The target is a bacterial RidA family protein.

Target sequence: MSQGVRVKDTLYISGQFSHDMQGEFIGAGDIERQTQQTLDNLDRVLAGFGAERSNLAYVEIYLTDVQAHFEPCVALFKRYVGAHRPAGSLIGVTGLASPEQLVEISAIAHLN

Starting nanobody (VHH), numbered sequentially along the chain: EVQLVESGGGLVQPGRSLTLSCAASGFDLDDTVFGWYRQAPGKQRELVAAITGVFLYYADSVKGRFTISRDNAKNSIYLQMNSLRPEDTALYYCAALDLDEDRKKYWGQGTQVTVSS

Modelled complex:
Amino acid sequence: MSQGVRVKDTLYISGQFSHDMQGEFIGAGDIERQTQQTLDNLDRVLAGFGAERSNLAYVEIYLTDVQAHFEPCVALFKRYVGAHRPAGSLIGVTGLASPEQLVEISAIAHLN
Amino acid sequence: EVQLVESGGGLVQPGRSLTLSCAASGFDLDDTVFGWYRQAPGKQRELVAAITGVFLYYADSVKGRFTISRDNAKNSIYLQMNSLRPEDTALYYCAALDLDEDRKKYWGQGTQVTVSS
């Protein structure tokens, strides 16, 4: 289970990735599955603090293979935020903590 | 209909600058993902920079030297290329990504950038 820390009205949300409620990794080899599960986990953390997607102020998206995964990841993220426009960065990395992990999303949200 | 037309390529000396332009008719610039791609001889086309409604992306090889931007009033996407190096020599393409279910990608014709003494 992923977590965040609230300091006054600001939520600092740990990097979310594609695990289920039992902690099992979901979607090896499948960027769309991993992105969707990551976003579902982000929603769960937000809801735990009484927040929603419109409270996202800043996001960072990490991809292990930007050339292959940029388009599907960004498509799902755009659908996820809808009309809301947080600030953010998308960053290519050589690897993430789990060997099958293709994407990770960290965030900062603001309750007011 | 939609159309992408690149311009601004040319032959320049190392260390100089160039601005590429992409006229993007028929797109809603705020809701479209735009990217600049490049293809050097014998290599695969690679994403160099992208601009979305949320964030910017730059490939590591150009970070700090290239800047992508857009001008909604002119329906244009730009790539400012500073401190050009010979390895930046490539055919540069503007692309627009339709993020609907088909994820159709639209390409311009490309504009050549050659960095040489």

Nothing here was measured: the structures and the effects on binding all come from a structure prediction model.

## Candidate 1: F55Y

In the binder's CDR2, F55 lies against target I61, V74, F77 and the strand from G88 to L90. Tyrosine here is predicted to diminish binding greatly, so the starting design remains the template. The model cannot place this variant reliably, which may mean that the largely nonpolar site accommodates a hydroxyl poorly.

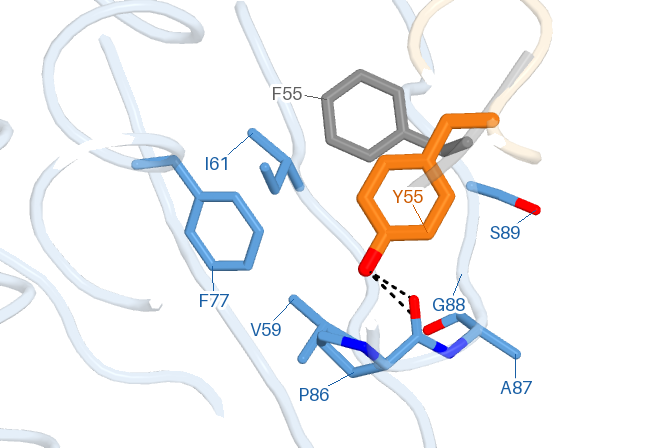
F55Y near target I61, F77 and G88, with the old side chain in gray, the new one in orange and target residues in blue. The close-ups each come from a single predicted structure, whose polar contacts are dashed; only those that persist from model to model count as bonds in the text.

## Candidate 2: V54Y

The neighboring binder residue, V54, touches target F77 and P86. With tyrosine, predicted binding is about unchanged, and the template stays. Y54 reaches target F77, K78, V81 and R85 and forms a backbone hydrogen bond with G88, but the wider contact brings no clear benefit.

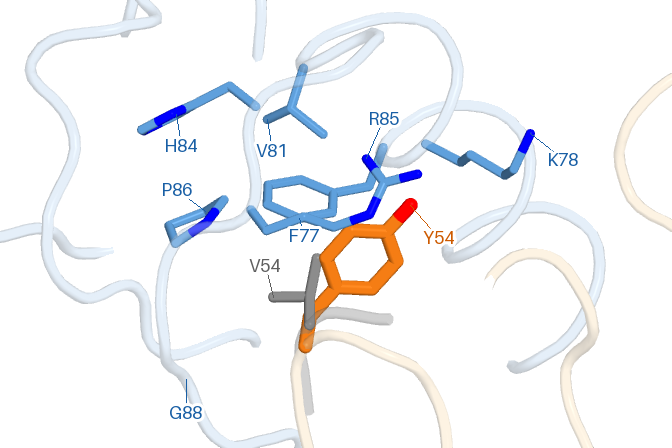
V54Y beside target F77, K78, V81, R85 and G88.

## Candidate 3: Y57R

Arginine replaces CDR2 residue Y57, which rests on target V66 and L90. By the model, this candidate is far less likely to bind, and it is dropped. No dependable complex emerges, perhaps because a flexible, charged side chain covers these two hydrophobic residues less well than a ring.

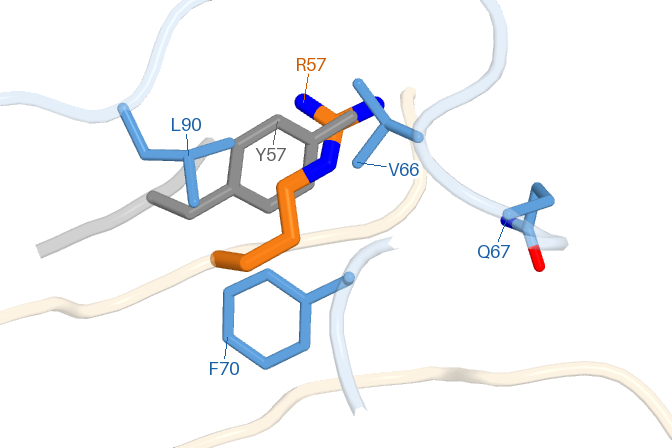
Y57R with target V66, Q67, F70 and L90.

## Candidate 4: V54G and L99V

Two binder side chains shrink: V54, next to target F77 and P86, and L99 in CDR3, next to target helix residues A75 and K78. The pair is predicted to boost binding, and both mutations enter the template.

G54 only grazes target P86 to G88, while V99 keeps both helix contacts and adds a backbone hydrogen bond to R79. Binder V33 and T52 now engage target K78, and binder F55 reaches A87. Smaller residues may let the loops settle closer, though neither mutation can be credited alone.

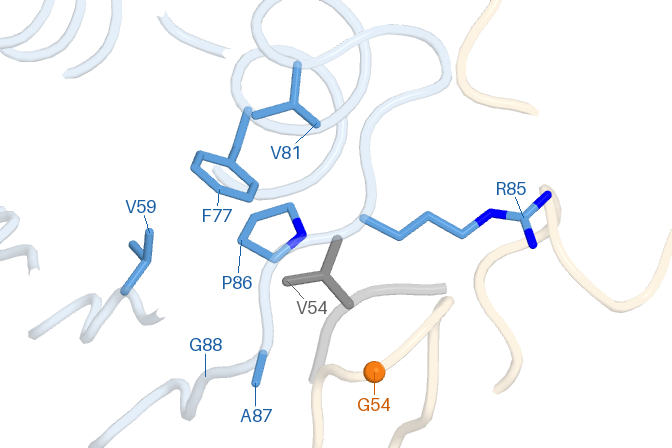
V54G near target F77, P86, A87 and G88.

## Candidate 5: F55R

In the new template, binder F55 sits among target V59, I61, F77 and P86 to S89. Arginine makes the nanobody much less likely to bind, by the model, and is not kept. Its placement is uncertain, but burying a charge among these hydrophobic side chains would probably be costly.

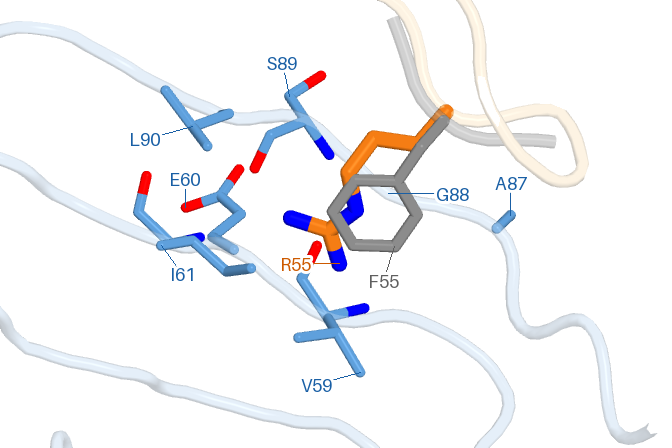
F55R laid onto the earlier design's pose, with target V59, I61 and A87 to L90.

## Candidate 6: F55Y

Tyrosine again replaces binder F55 against target V59, I61 and F77, now with G54 beside it. The mutation is predicted to diminish binding sharply, and the template is unchanged. Y55 touches target F77 and A87 to S89 and hydrogen bonds to the A87 backbone, but loses V59, I61 and P86. Satisfying the hydroxyl seems to draw the ring away from its hydrophobic partners.

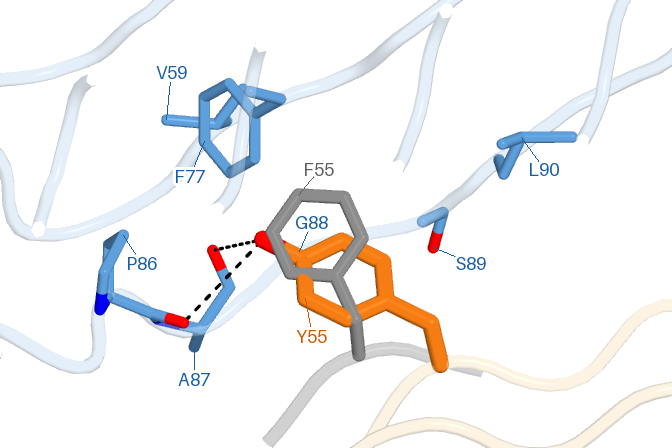
F55Y among target V59, F77 and A87 to S89.

## Candidate 7: F55L

Leucine takes the place of binder F55 between target V59, I61, F77 and P86 to S89. This is predicted to boost binding greatly, and L55 joins the template.

L55 holds on to target I61, F77, G88 and S89, and binder G54 and L56 both gain backbone-to-backbone hydrogen bonds with G88. A smaller nonpolar side chain probably fills the site while letting CDR2 come close enough to pair with the target strand.

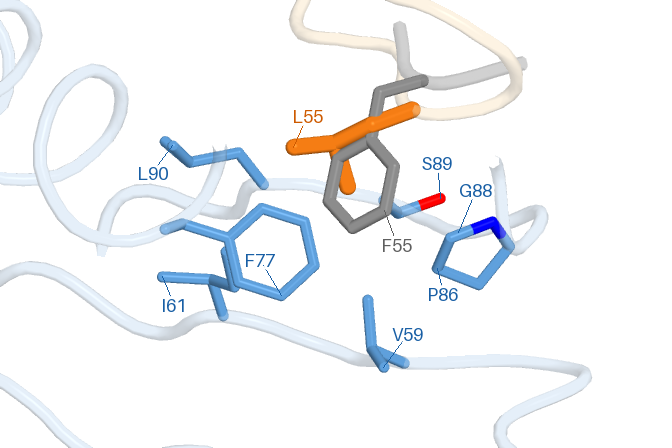
F55L against target I61, F77, G88 and S89.

## Candidate 8: L97V

In CDR3, L97 leans on target helix residue E71. Shortening it to valine leaves the candidate far less likely to bind, by the model, so leucine stays. V97 still touches E71, and binder R103 picks up target P72. These contacts do not explain so large a loss.

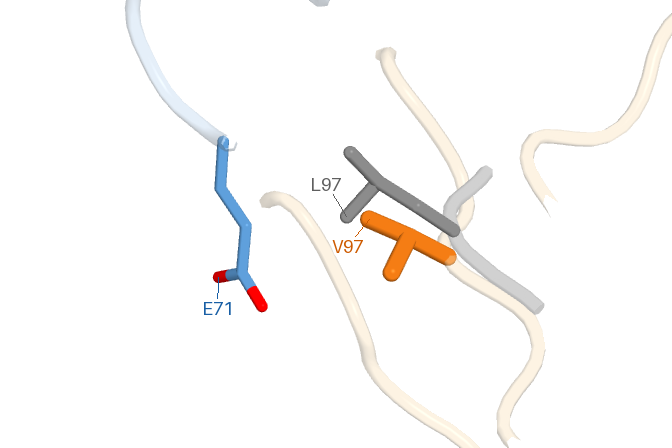
L97V next to target E71.

## Candidate 9: Y57S

Serine removes the ring with which binder Y57 covers target V66 and L90. Binding is predicted to diminish steeply, and the mutation is set aside. S57 touches L90 and hydrogen bonds to its backbone, but no longer reaches V66. Taken with Y57R, this suggests that the patch needs a broad, mostly nonpolar surface.

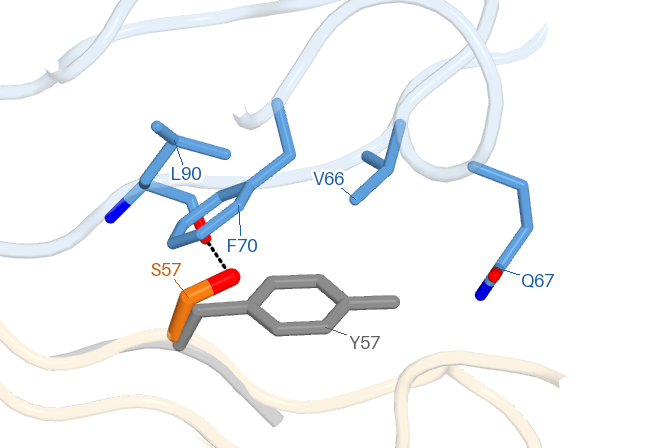
Y57S facing target V66, Q67, F70 and L90.

## Candidate 10: L55N and R103M

These mutations replace binder L55, which meets target I61, F77, G88 and S89, and CDR3 residue R103, which forms a salt bridge with target E32 and touches A75. By the model, the result is much less likely to bind, and neither is retained. The complex is too uncertain to read. A polar amide in the hydrophobic site is a plausible cause, but the missing salt bridge could contribute.

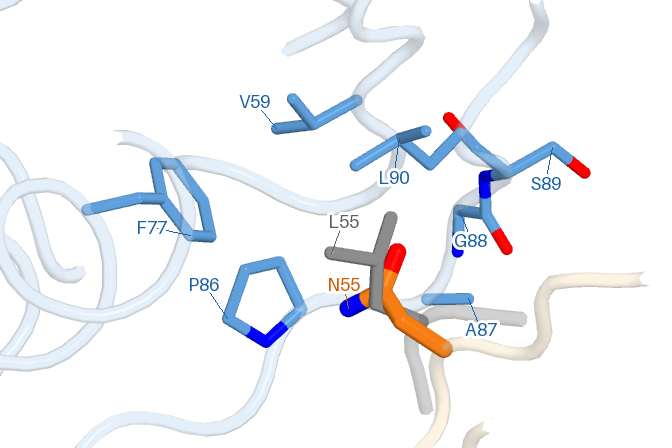
L55N near target V59, F77, G88 and S89.

## Candidate 11: V99Y and K105L

Both mutations fall in CDR3, where V99 contacts target A75 and K78, and K105 lies along target E71 in a salt bridge. Together they are predicted to diminish binding greatly, and the template holds.

Y99 keeps A75 and makes a backbone hydrogen bond to target R79, but both it and binder T52 lose their packing against K78. L105 touches E71 without pairing with its charge. The added bulk, the lost salt bridge or both may be responsible.

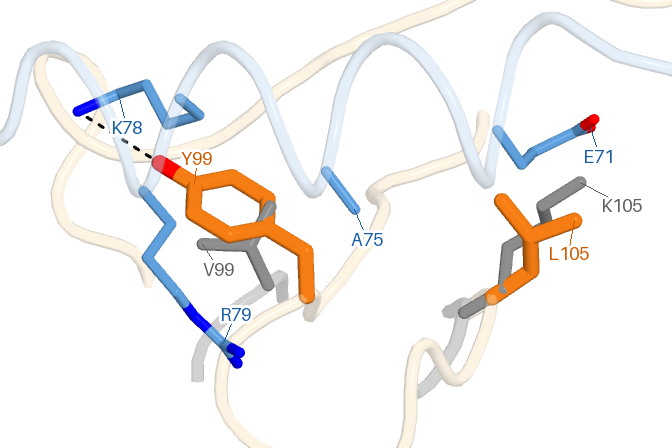
V99Y and K105L with target E71, A75, K78 and R79.

## Candidate 12: G54K and R103I

Binder G54 pairs with the backbone of target G88, while R103 bridges to target E32 and touches A75. With lysine and isoleucine in their places, the candidate is about as likely to bind, by the model, and is not adopted.

K54 preserves the backbone bond and adds contact with target A87. I103 gives up the salt bridge but rests on target E71 and A75. New packing may offset the lost charge pair, although the two effects cannot be separated.

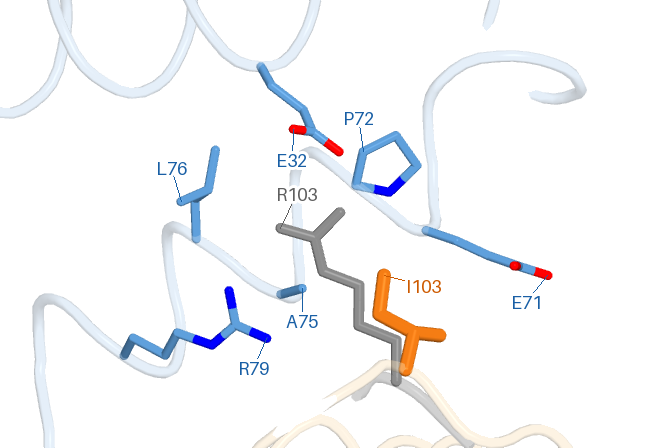
R103I near target E32, E71 and A75.

## Candidate 13: D30E

In CDR1, D30 touches target loop residue R85 and makes a backbone hydrogen bond to it. Lengthening it to glutamate leaves predicted binding essentially level, and the template keeps D30. E30 forms a salt bridge with R85 instead, apparently an even trade.

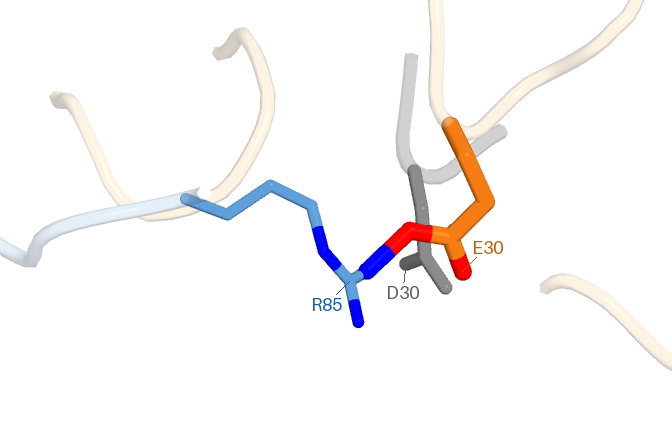
D30E beside target R85.

## Candidate 14: K105V

Here binder K105, the salt bridge partner of target E71, changes alone to valine. The mutation is predicted to diminish binding and is left out. V105 scarcely reaches E71, binder R103 sits near the like charge of target R79, and binder T52 loses packing on K78. The lysine's length and positive charge probably both help it hold E71.

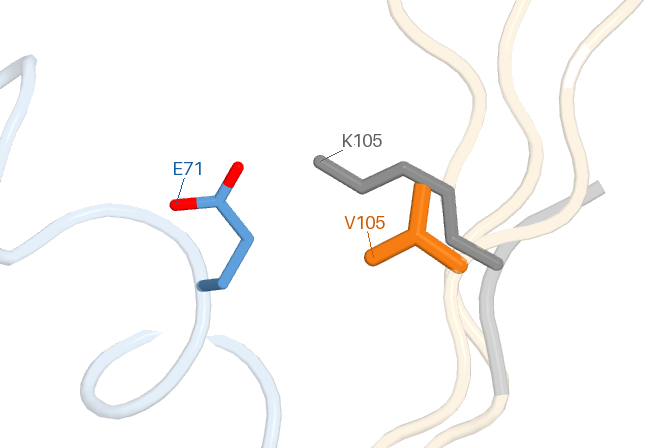
K105V opposite target E71.

## Candidate 15: D31A and T52K

D31 in CDR1 forms salt bridges with target K78 and R85, and T52 in CDR2 touches K78 and hydrogen bonds to it. Changing them to alanine and lysine makes binding far less likely, by the model, so both are discarded.

A31 hardly contacts either partner, and K52 lies against K78. Removing an acid and adding a base probably suits this positive patch badly, even though binder D100 gains a salt bridge to K78.

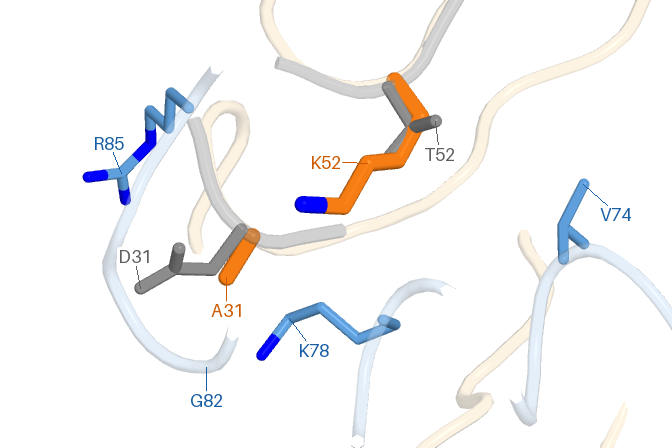
T52K and D31A around target V74, K78 and R85.

## Candidate 16: R103S

Serine replaces binder R103, which pairs with target E32 and rests on A75. This candidate is less likely to bind, by the model, and arginine stays. S103 hydrogen bonds to target R79 but loses both earlier contacts. The isoleucine in candidate 12 kept A75, so packing may matter here as well as charge.

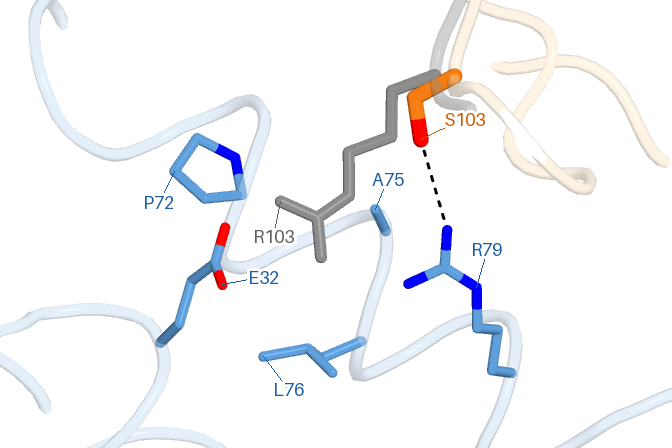
R103S with target E32, A75 and R79.

## Candidate 17: T52Q and V99Y

Binder T52 and V99 both touch target K78, with T52 also hydrogen bonding to it and V99 also meeting A75. Glutamine and tyrosine at these positions are predicted to diminish binding, and the template is unaltered. Q52 contacts K78 without the hydrogen bond, while Y99 lies on target V74 and A75. A looser hold on K78 may be the cause, through either mutation.

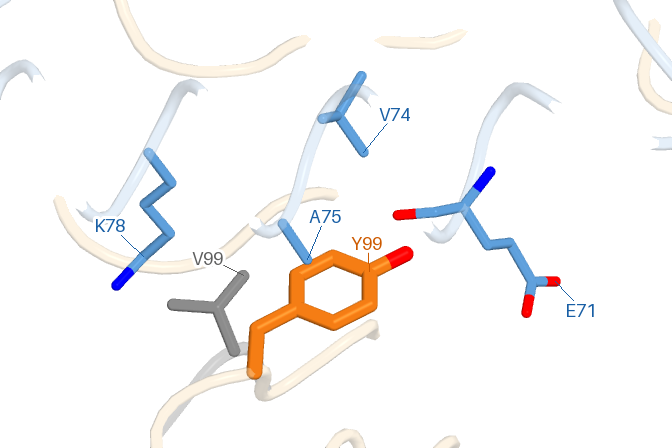
V99Y along target E71, V74, A75 and K78.

## Candidate 18: V33A and G54S

V33 in CDR1 sits against target F70, V74 and K78, and binder G54 bonds to the backbone of target G88. The double mutation is predicted to diminish binding severely and is not carried forward.

A33 only brushes V74, S54 skims target R85 to G88 without the backbone bond, and binder L55 loses target I61. Since position 54 accepts larger residues in other candidates, lost packing at 33 is a reasonable suspect, but it is not tested alone.

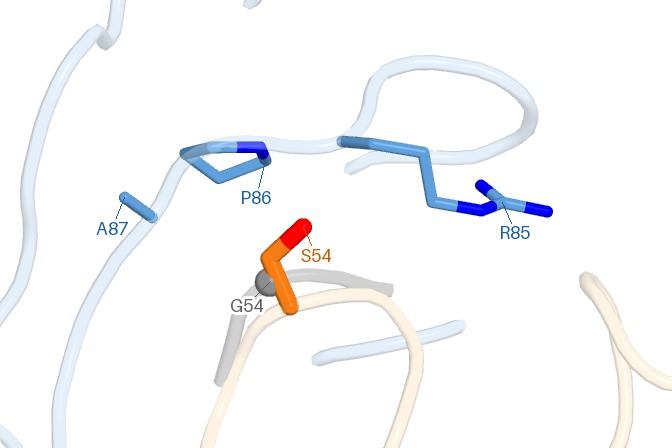
G54S near target R85, P86 and A87.

## Candidate 19: T52F

Phenylalanine replaces binder T52, which touches and hydrogen bonds to target K78. By the model, the nanobody is more likely to bind, and this candidate becomes the template. F52 spreads over target F77, K78 and R85. Packing against an aromatic ring and two long basic side chains seems to outweigh both the lost hydrogen bond and a new approach of binder R103 to the positive target R79.

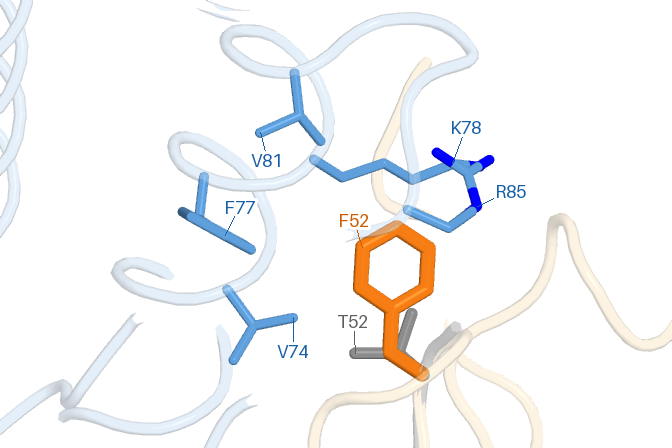
T52F against target F77, K78 and R85.

## The best design and what the target favors

Candidate 19 ranks highest overall. It carries T52F, V54G, F55L and L99V, its interface is predicted with confidence, and by the model it is far more likely to bind than the starting design.

Final sequence: EVQLVESGGGLVQPGRSLTLSCAASGFDLDDTVFGWYRQAPGKQRELVAAIFGGLLYYADSVKGRFTISRDNAKNSIYLQMNSLRPEDTALYYCAALDVDEDRKKYWGQGTQVTVSS

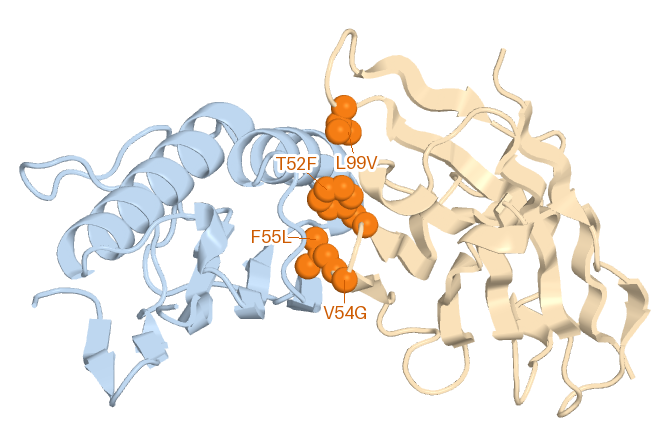
The whole final complex, with the target in pale blue, the binder in pale orange and side chains that differ from the start as orange spheres.

The predictions favor a CDR2 that pairs its backbone with the target strand, through binder G54 and L56 to target G88 and L90. Position 55 is especially selective: leucine against target I61 and F77 does much better than phenylalanine, while tyrosine and arginine do much worse. Aromatic rings suit the flanking sites, with binder Y57 over target V66 and L90 and binder F52 over F77, K78 and R85. Position 54 appears more tolerant, probably because its main contact uses the backbone.

Along the target helix from F70 to K78, the model prefers nonpolar side chains of moderate size: binder V33, L97 and V99. Valine is a poor substitute at 97. Alanine at 33 and tyrosine at 99 also look unfavorable, though each appears only in double mutants. Framework residues complete this face, with binder L47 and A50 on target F70 and Y37 hydrogen bonding to E71.

Around these contacts, the predictions favor complementary charges: binder D31 and D100 toward target R85 and K78, and binder R103 and K105 toward target E32 and E71. They argue against trimming those two basic residues to small ones, making the binder more positive opposite K78 and R85, or trading hydrophobic contact at 55 or 57 for a hydrogen bond.